Q: Which surface of the target does this antibody Fv cover?

A: The target is the sulfur carrier subunit of molybdopterin synthase from Acidobacteriota. The Fv covers a largely hydrophobic patch of strands, the neighboring loops and the C-terminal tail. All structures and outcomes here are computed rather than measured, with each swap's effect inferred from the predicted interface.

Q: Here is the target sequence: MDRRGDRGSRQRRGAPCGNGTRVHVTVRLFARLREIAGAAELSRQLPDDATAGDAWNALAMEYPGLADYARSVSCAVNETYSRFTTRLHDGDEVAFLPPVSGG

And here is the starting design: VH: EVQLVQSGAEVKKPGESLKISCKGSGYDFSLLTIGWVRQMPGKGLEWMGYIMLIFSKTRYSEKFKVQVTISADKSISTAYLQWSSLKASDTAMYYCARSEPTTRPSIYFDVWGQGTLVTVSS VL: DIVMTQTPLSLSVTPGQPASISCRSSQSLVDDEGDNLLHWYLQKPGQSPQLLIYEASNRFSGVPDRFSGSGSGTDFTLKISRVEAEDVGVYYCMQSLDGLITFGQGTKVEIK

Co-folded model of the target and the binder:
Amino acid sequence: MDRRGDRGSRQRRGAPCGNGTRVHVTVRLFARLREIAGAAELSRQLPDDATAGDAWNALAMEYPGLADYARSVSCAVNETYSRFTTRLHDGDEVAFLPPVSGG
Amino acid sequence: EVQLVQSGAEVKKPGESLKISCKGSGYDFSLLTIGWVRQMPGKGLEWMGYIMLIFSKTRYSEKFKVQVTISADKSISTAYLQWSSLKASDTAMYYCARSEPTTRPSIYFDVWGQGTLVTVSS
Amino acid sequence: DIVMTQTPLSLSVTPGQPASISCRSSQSLVDDEGDNLLHWYLQKPGQSPQLLIYEASNRFSGVPDRFSGSGSGTDFTLKISRVEAEDVGVYYCMQSLDGLITFGQGTKVEIK
Repeated sequence: MDRRGDRGSRQRRGAPCGNGTRVHVTVRLFARLREIAGAAELSRQLPDDATAGDAWNALAMEYPGLADYARSVSCAVNETYSRFTTRLHDGDEVAFLPPVSGG
Repeated sequence: EVQLVQSGAEVKKPGESLKISCKGSGYDFSLLTIGWVRQMPGKGLEWMGYIMLIFSKTRYSEKFKVQVTISADKSISTAYLQWSSLKASDTAMYYCARSEPTTRPSIYFDVWGQGTLVTVSS
Repeated sequence: DIVMTQTPLSLSVTPGQPASISCRSSQSLVDDEGDNLLHWYLQKPGQSPQLLIYEASNRFSGVPDRFSGSGSGTDFTLKISRVEAEDVGVYYCMQSLDGLITFGQGTKVEIK
């Protein structure tokens, strides 16, 4: 992967040395989400300003079946329930959970 | 239907151990947070602690953290509240309640068990 | 420790009249994202508690629209626009800021 990050429209920001600084996160998928992706745990590199929502959107592009859950999925960062606007840091674990079925 | 079904009433003596249960049905139990709430006779509600089942992670009220143990067996959709040595002051109604993951990081209990009455007396 | 204080502790209401219950916290209940982590429950006589309002103002599914919650920060109010016989019981506010939980003392609502 190119150190400059995102595909499509590329930009350079005035970043420190180590151009293309990225965060390495572990993504954990549970229940139906795990089944759709075929994996309980995935490793991803994201831009250093990425949020939990950015991680979700990247996965939903990779695994289109996940997109059906976009309005109902919840997340946790480092085992703490979190908003999708939560910024991710290098070494973070982000978990995505589908809604609970039943009444 | 979604339910939490608790184990039956208990009559115990001081110094005895006890483990009461809360069994979930009608949903994916492993995604839930299960809380325990005490209500002493004629008194209000007191939060004791919870377990986040997805992470098997417990959190306790400071008042209760050395007095009880909260645990679960996900394979049978059951959470537990346990005492190693009961006191007469543990006489109370004990409720379990669930909180589900939402798009907001907020804990609130939307389904409650029927309660387990524990009576501790000589 | 966050202290939750309800007023009044007891309320006697003529059927069809409004009721209002106050809940004050010793600290702001606004989380990092601007939400108020204050919830309301009703415990009817001989029953388990049931959720009425979550996050200060959101009515839980199946709760009649005569129940409404308002307030922010440290001051919250539950209103019942017209009290019915089925509304008798003890009302509790609950805070869940930072994953720690505290209930208020409860407000007993009776029909006179």

How do they meet?

A: Numbering is sequential along each chain; binder residues carry VH or VL, and unlabelled residues belong to the target. VH CDR1 lies against Leu97, Pro98 and Val100, while VH CDR2 covers Phe30, Ala76 and Ala95. VH CDR3 reaches across Tyr81, and VL CDR1 meets Arg83. Each trial is compared with the parent, the best design up to that point.

Q: What does VH E100M do in the first trial?

A: VH Glu100, in CDR3, only grazes the target's Val100. With the swap, computed binding stays about level. Methionine does settle against that valine, but the extra hydrophobic contact apparently counts for little.

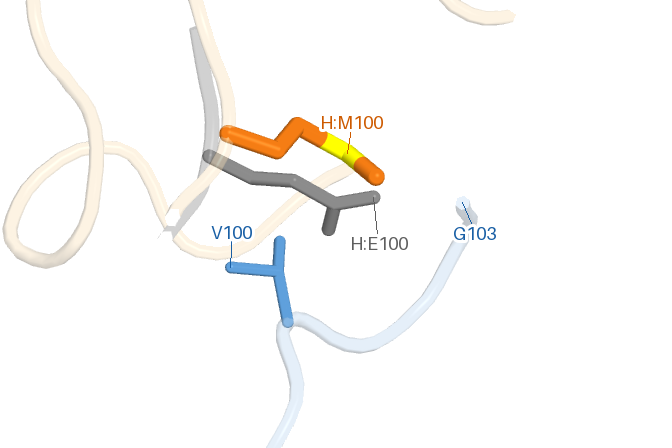
VH E100M is shown near target Val100 and Gly103, with the old side chain gray, the new one orange and target residues blue. The close-ups each come from a single predicted structure, whose polar contacts are dashed; the text follows the consensus of the predictions, so the two can differ.

Q: What about VH D28V/R104A?

A: VH Asp28, in CDR1, brushes Ala31, Val100 and Ser101, and VH Arg104, in CDR3, sits near the similarly charged Arg83. The modelled interaction hardly changes. VH Val28 now rests on Val100, VH Ala104 meets Tyr81, and VL Asp31 gains a salt bridge to Arg83. However, VH Pro105 loses Tyr81 and Ser82, so gains and losses may cancel.

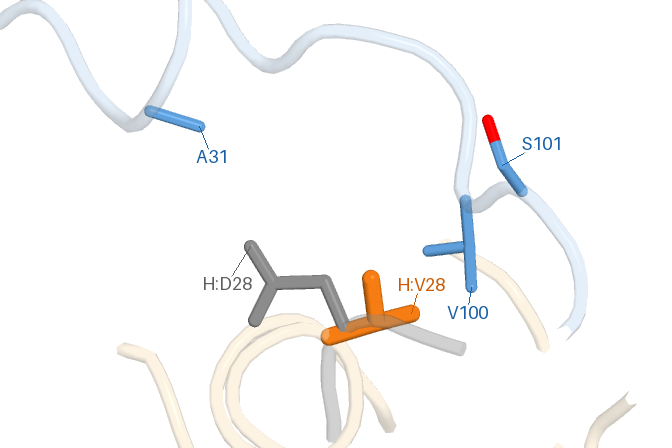
VH D28V is shown with target Ala31, Val100 and Ser101.

Q: How does VH L32Y fare?

A: VH Leu32, in CDR1, lies against Val100 in the target's tail. Computed binding goes down. The complex cannot be placed reliably, so the tyrosine's contacts are unknown. Its larger ring and hydroxyl may fit poorly in a space that suits leucine.

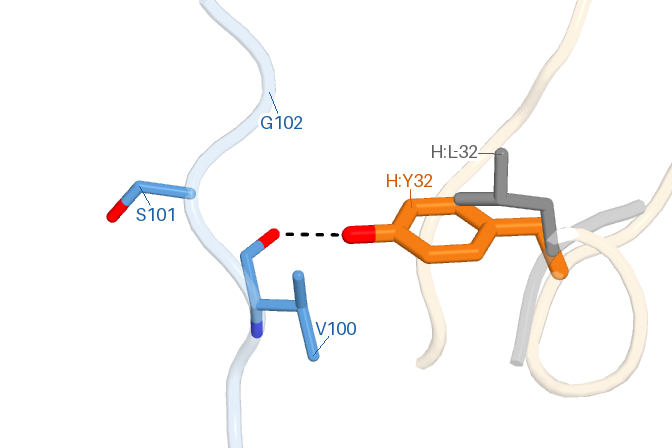
VH L32Y appears beside target Val100, Ser101 and Gly102.

Q: And VH E100W together with VL D31Q?

A: VH Glu100 skims the target's Val100, and VL Asp31, in CDR1, has no consistent partner in this parent. The pair makes the modelled interaction weaker, and no dependable arrangement emerges. Tryptophan could crowd the tail, or losing an acid near Arg83 could matter, but the trial cannot separate the two.

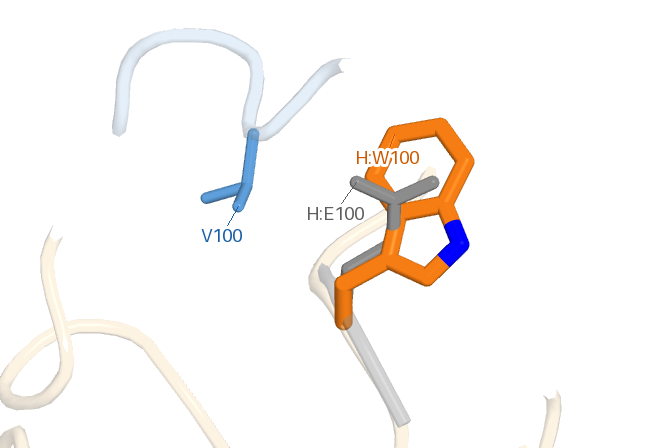
VH E100W is shown with target Val100.

Q: What happens with VH P105T and VL E33V?

A: VH Pro105, in CDR3, touches Tyr81, Ser82 and Arg83. VL Glu33, in CDR1, lies against Arg83, forms a salt bridge with it and hydrogen-bonds to Thr85. Computed binding is essentially unchanged. The threonine keeps Tyr81 and Ser82, while the valine touches Arg83 without either polar bond. VH Arg104 is also no longer close to Arg83, so reduced repulsion may offset the losses.

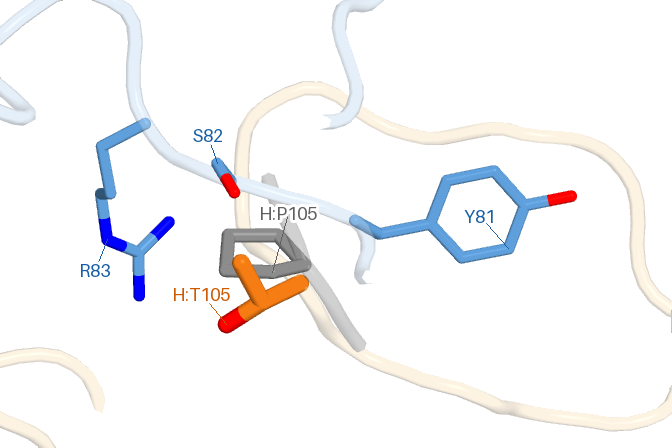
VH P105T is drawn with target Tyr81, Ser82 and Arg83.

Q: What does reversing a charge with VH R104D do?

A: VH Arg104 holds its positive charge near Arg83. After the swap, the modelled interaction is about as strong as before. Aspartate turns the like-charge pairing into a salt bridge, so the contacts alone do not explain the flat result. Salt bridges often yield little, because both partners must shed water to form them.

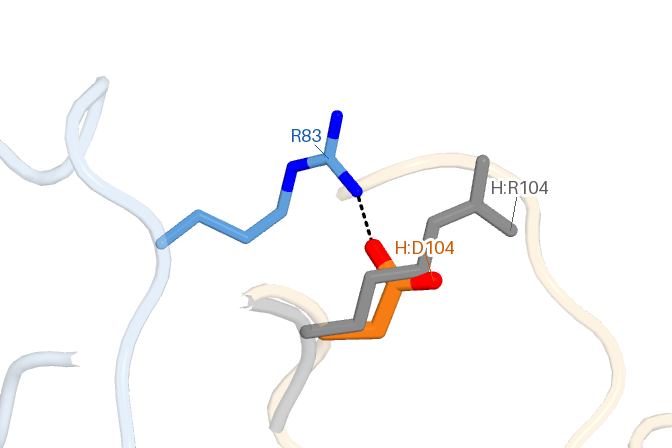
VH R104D appears next to target Arg83.

Q: How about VH T102N?

A: VH Thr102, in CDR3, makes only glancing contact with Ser74. Computed binding holds steady. The asparagine residue makes a backbone hydrogen bond to Ser74, and VL Asp31 pairs with Arg83, but these additions seem insufficient. The starting design is still the parent.

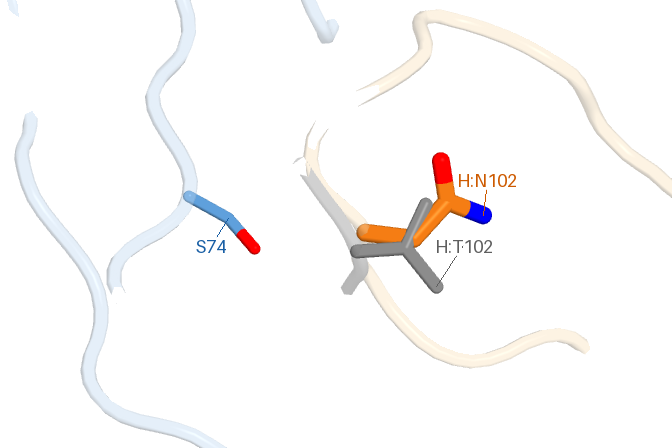
VH T102N is shown with target Ser74.

Q: What comes of VL L37F?

A: VL Leu37, in CDR1, has no lasting contact with the target. The modelled interaction gets stronger, and this variant becomes the parent. Phenylalanine has no steady target contact either, though VL Asp31 gains its salt bridge to Arg83. That bridge also appears in trials with no benefit, so it is an incomplete explanation. The ring may help support the surrounding loops.

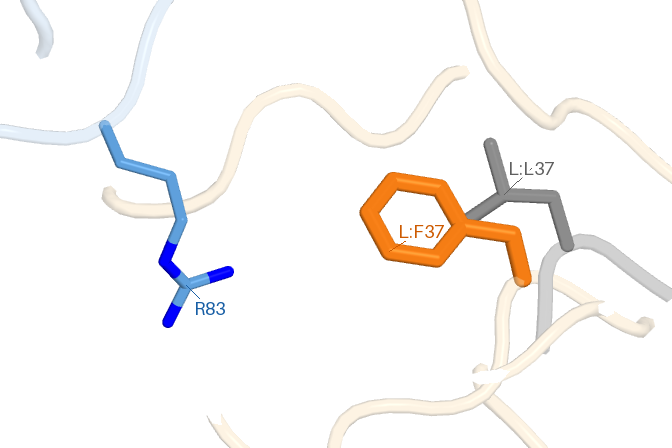
VL L37F is drawn with target Arg83.

Q: On that parent, what does VH F55L/T102A do?

A: VH Phe55, in CDR2, covers Ala76, Glu79 and Ala95, and in this parent VH Thr102 has a backbone hydrogen bond to Ser74. Computed binding drops sharply, leaving no trustworthy picture of the complex. Leucine may fail to fill the space over the two small alanines, although the change in CDR3 could also be responsible.

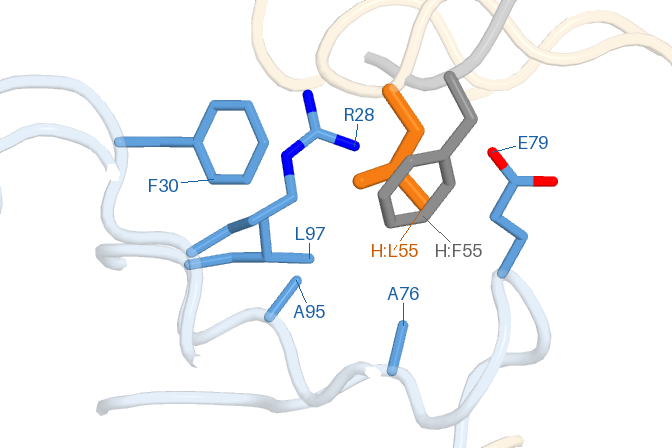
VH F55L is shown among target Arg28, Phe30, Ala76, Glu79, Ala95 and Leu97.

Q: And the neighboring swap, VH I54E?

A: VH Ile54 sits on the hydrophobic pair Phe30 and Leu97. There is little difference in the modelled interaction, and the parent stays. Glutamate keeps both contacts, probably through its methylene groups, and also touches and hydrogen-bonds to Tyr81. VH CDR1 and CDR2 gain other contacts, but VH CDR3 loses some with Ser72, Ser74 and Tyr81, which suggests an even trade.

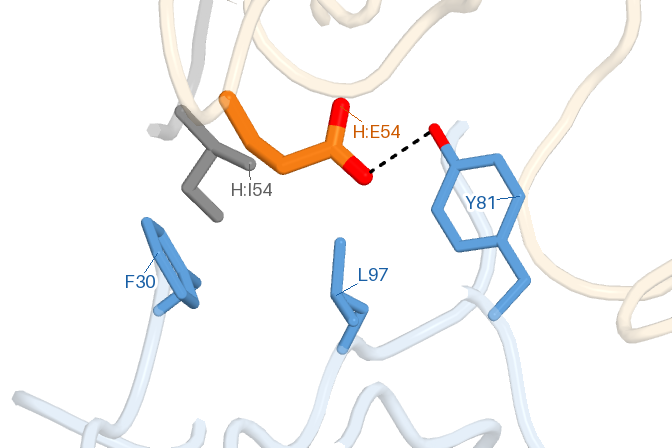
VH I54E appears with target Phe30, Tyr81 and Leu97.

Q: What is the effect of VL G99Q?

A: VL Gly99, in CDR3, has no side chain and no regular contact with the target. Computed binding goes up, so the swap joins VL L37F in the parent. Glutamine lies against Tyr81 and hydrogen-bonds to its backbone. The likely benefit comes from a side chain long enough to span the gap, with an amide that suits the exposed main chain.

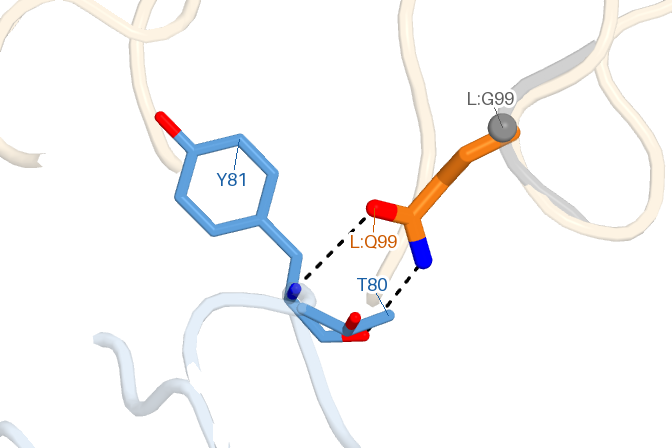
VL G99Q is shown beside target Thr80 and Tyr81.

Q: How does VH F55M/R104Q compare?

A: VH Phe55 still covers Ala76, Glu79 and Ala95, while VH Arg104 now only grazes Arg83. The modelled interaction becomes much weaker. Methionine keeps Ala76 and Glu79 but exchanges Ala95 for Tyr81, which the new glutamine also touches. VH Pro101 gains a backbone hydrogen bond to Ser74, but VH Thr33 loses the parent's hydrogen bond to Tyr81, VH Pro105 leaves that tyrosine, and VH Thr103 leaves Ser72. Both trials that remove VH Phe55 fare badly, which points to its flat ring, though neither tests it alone.

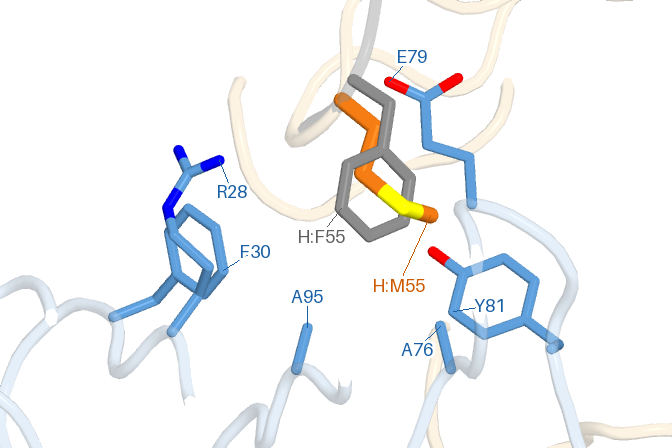
VH F55M is drawn among target Arg28, Phe30, Ala76, Glu79, Tyr81 and Ala95.

Q: What about VH I54V/R104T?

A: VH Ile54 rests on Phe30 and Leu97, and VH Arg104 is just within reach of Arg83. Computed binding rises, and both swaps enter the parent. Valine keeps the same partners, threonine still only brushes Arg83, and VH Leu31 gains contact with Pro98. A smaller hydrophobic residue may let the loops settle, or dropping the positive charge may help. Neither swap can take the credit alone, and other replacements of VH Arg104 come with no gain.

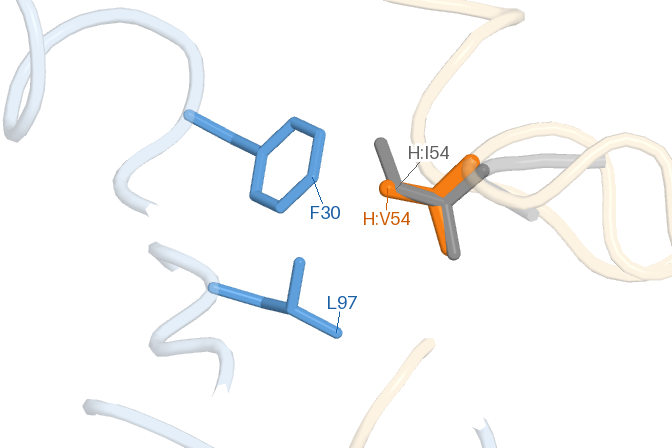
VH I54V is shown with target Phe30 and Leu97.

Q: What does VH I107Y change?

A: VH Ile107, in CDR3, leans on Tyr81. The swap leaves the modelled interaction about where it is, and is not kept. Tyrosine holds the same contact and VL Gln99 picks up Thr80. However, the hydrogen bonds from VH Thr33 and VL Gln99 to Tyr81 disappear, as does the one from VH Thr102 to Ser74. The larger ring seems to fit at some cost to its neighbors.

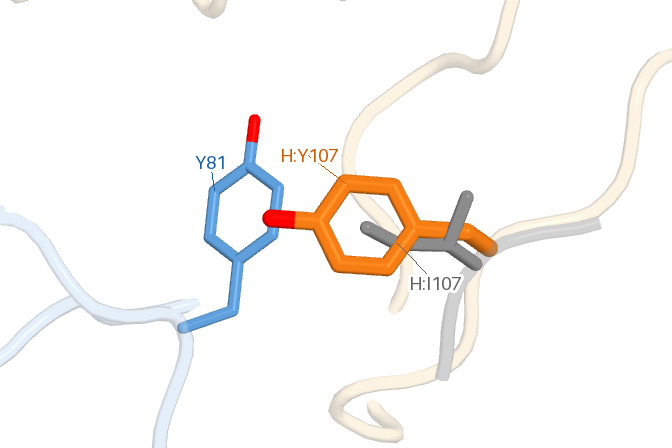
VH I107Y appears beside target Tyr81.

Q: How does VH L31N turn out?

A: VH Leu31, in CDR1, nestles against the target's Ala31, Pro98 and Val100. Here computed binding falls. Asparagine makes only faint contact with those residues and with Phe30, Tyr81 and Leu97. A small polar amide is probably a poor match for this nonpolar surface.

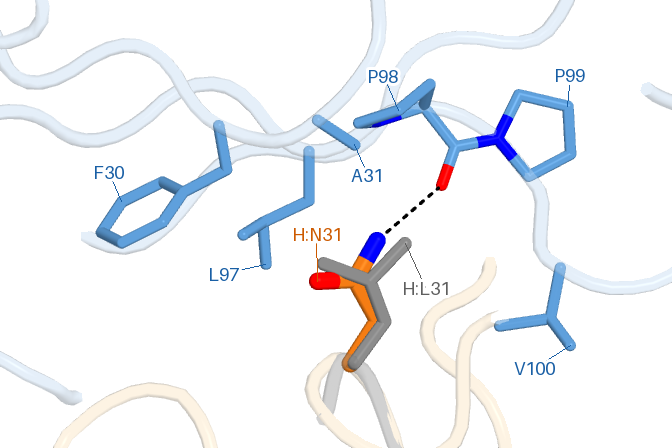
VH L31N is shown with target Phe30, Ala31, Leu97, Pro98, Pro99 and Val100.

Q: And VL E33Q?

A: In this parent, VL Glu33 touches Arg83 and hydrogen-bonds to Thr85. The modelled interaction is much the same. Glutamine stays against Arg83 but loses the bond to Thr85. The acid appears dispensable, perhaps because VL Asp31 and VL Asp35 already pair with the arginine.

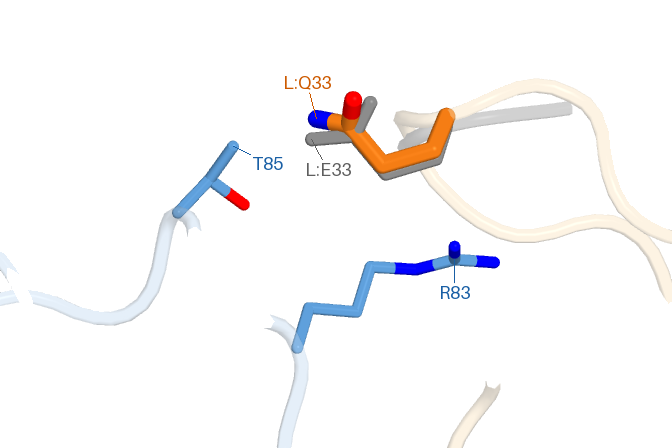
VL E33Q is drawn with target Arg83 and Thr85.

Q: Which design comes out best overall?

A: It carries VH I54V/R104T and VL L37F/G99Q. Its computed binding is far stronger than that of the starting design, and its interface is predicted with confidence.

Its sequence is: VH: EVQLVQSGAEVKKPGESLKISCKGSGYDFSLLTIGWVRQMPGKGLEWMGYIMLVFSKTRYSEKFKVQVTISADKSISTAYLQWSSLKASDTAMYYCARSEPTTTPSIYFDVWGQGTLVTVSS VL: DIVMTQTPLSLSVTPGQPASISCRSSQSLVDDEGDNFLHWYLQKPGQSPQLLIYEASNRFSGVPDRFSGSGSGTDFTLKISRVEAEDVGVYYCMQSLDQLITFGQGTKVEIK

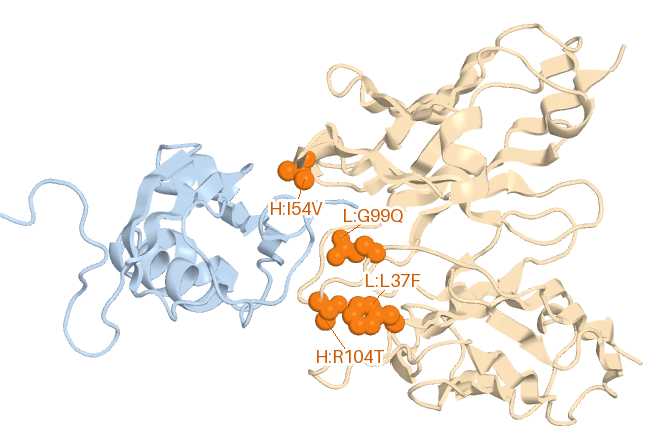
The whole final complex is shown with the target pale blue, the binder pale orange and the side chains that differ from the start as orange spheres.

Q: So what does this target want from a binder?

A: The predictions favor hydrophobic coverage of the strands and tail: leucines at VH 31 and VH 32 against Val100, and probably an aromatic ring at VH 55 over Ala76 and Ala95. VH 54, on Phe30 and Leu97, is more tolerant, and the best design pairs valine there with threonine at VH 104.

Around Tyr81, they favor nonpolar contact from VH Met52, VH Pro105 and VH Ile107, with hydrogen bonds from VH Thr33 and VL Gln99. Aspartates at VL 31 and VL 35 meet Arg83, and phenylalanine at VL 37 seems to help indirectly. Adding another acid beside Arg83 brings no predicted gain.

The swaps to avoid are asparagine at VH 31, tyrosine at VH 32 and, on the evidence of paired swaps, nonaromatic replacements at VH 55 or VH E100W combined with VL D31Q.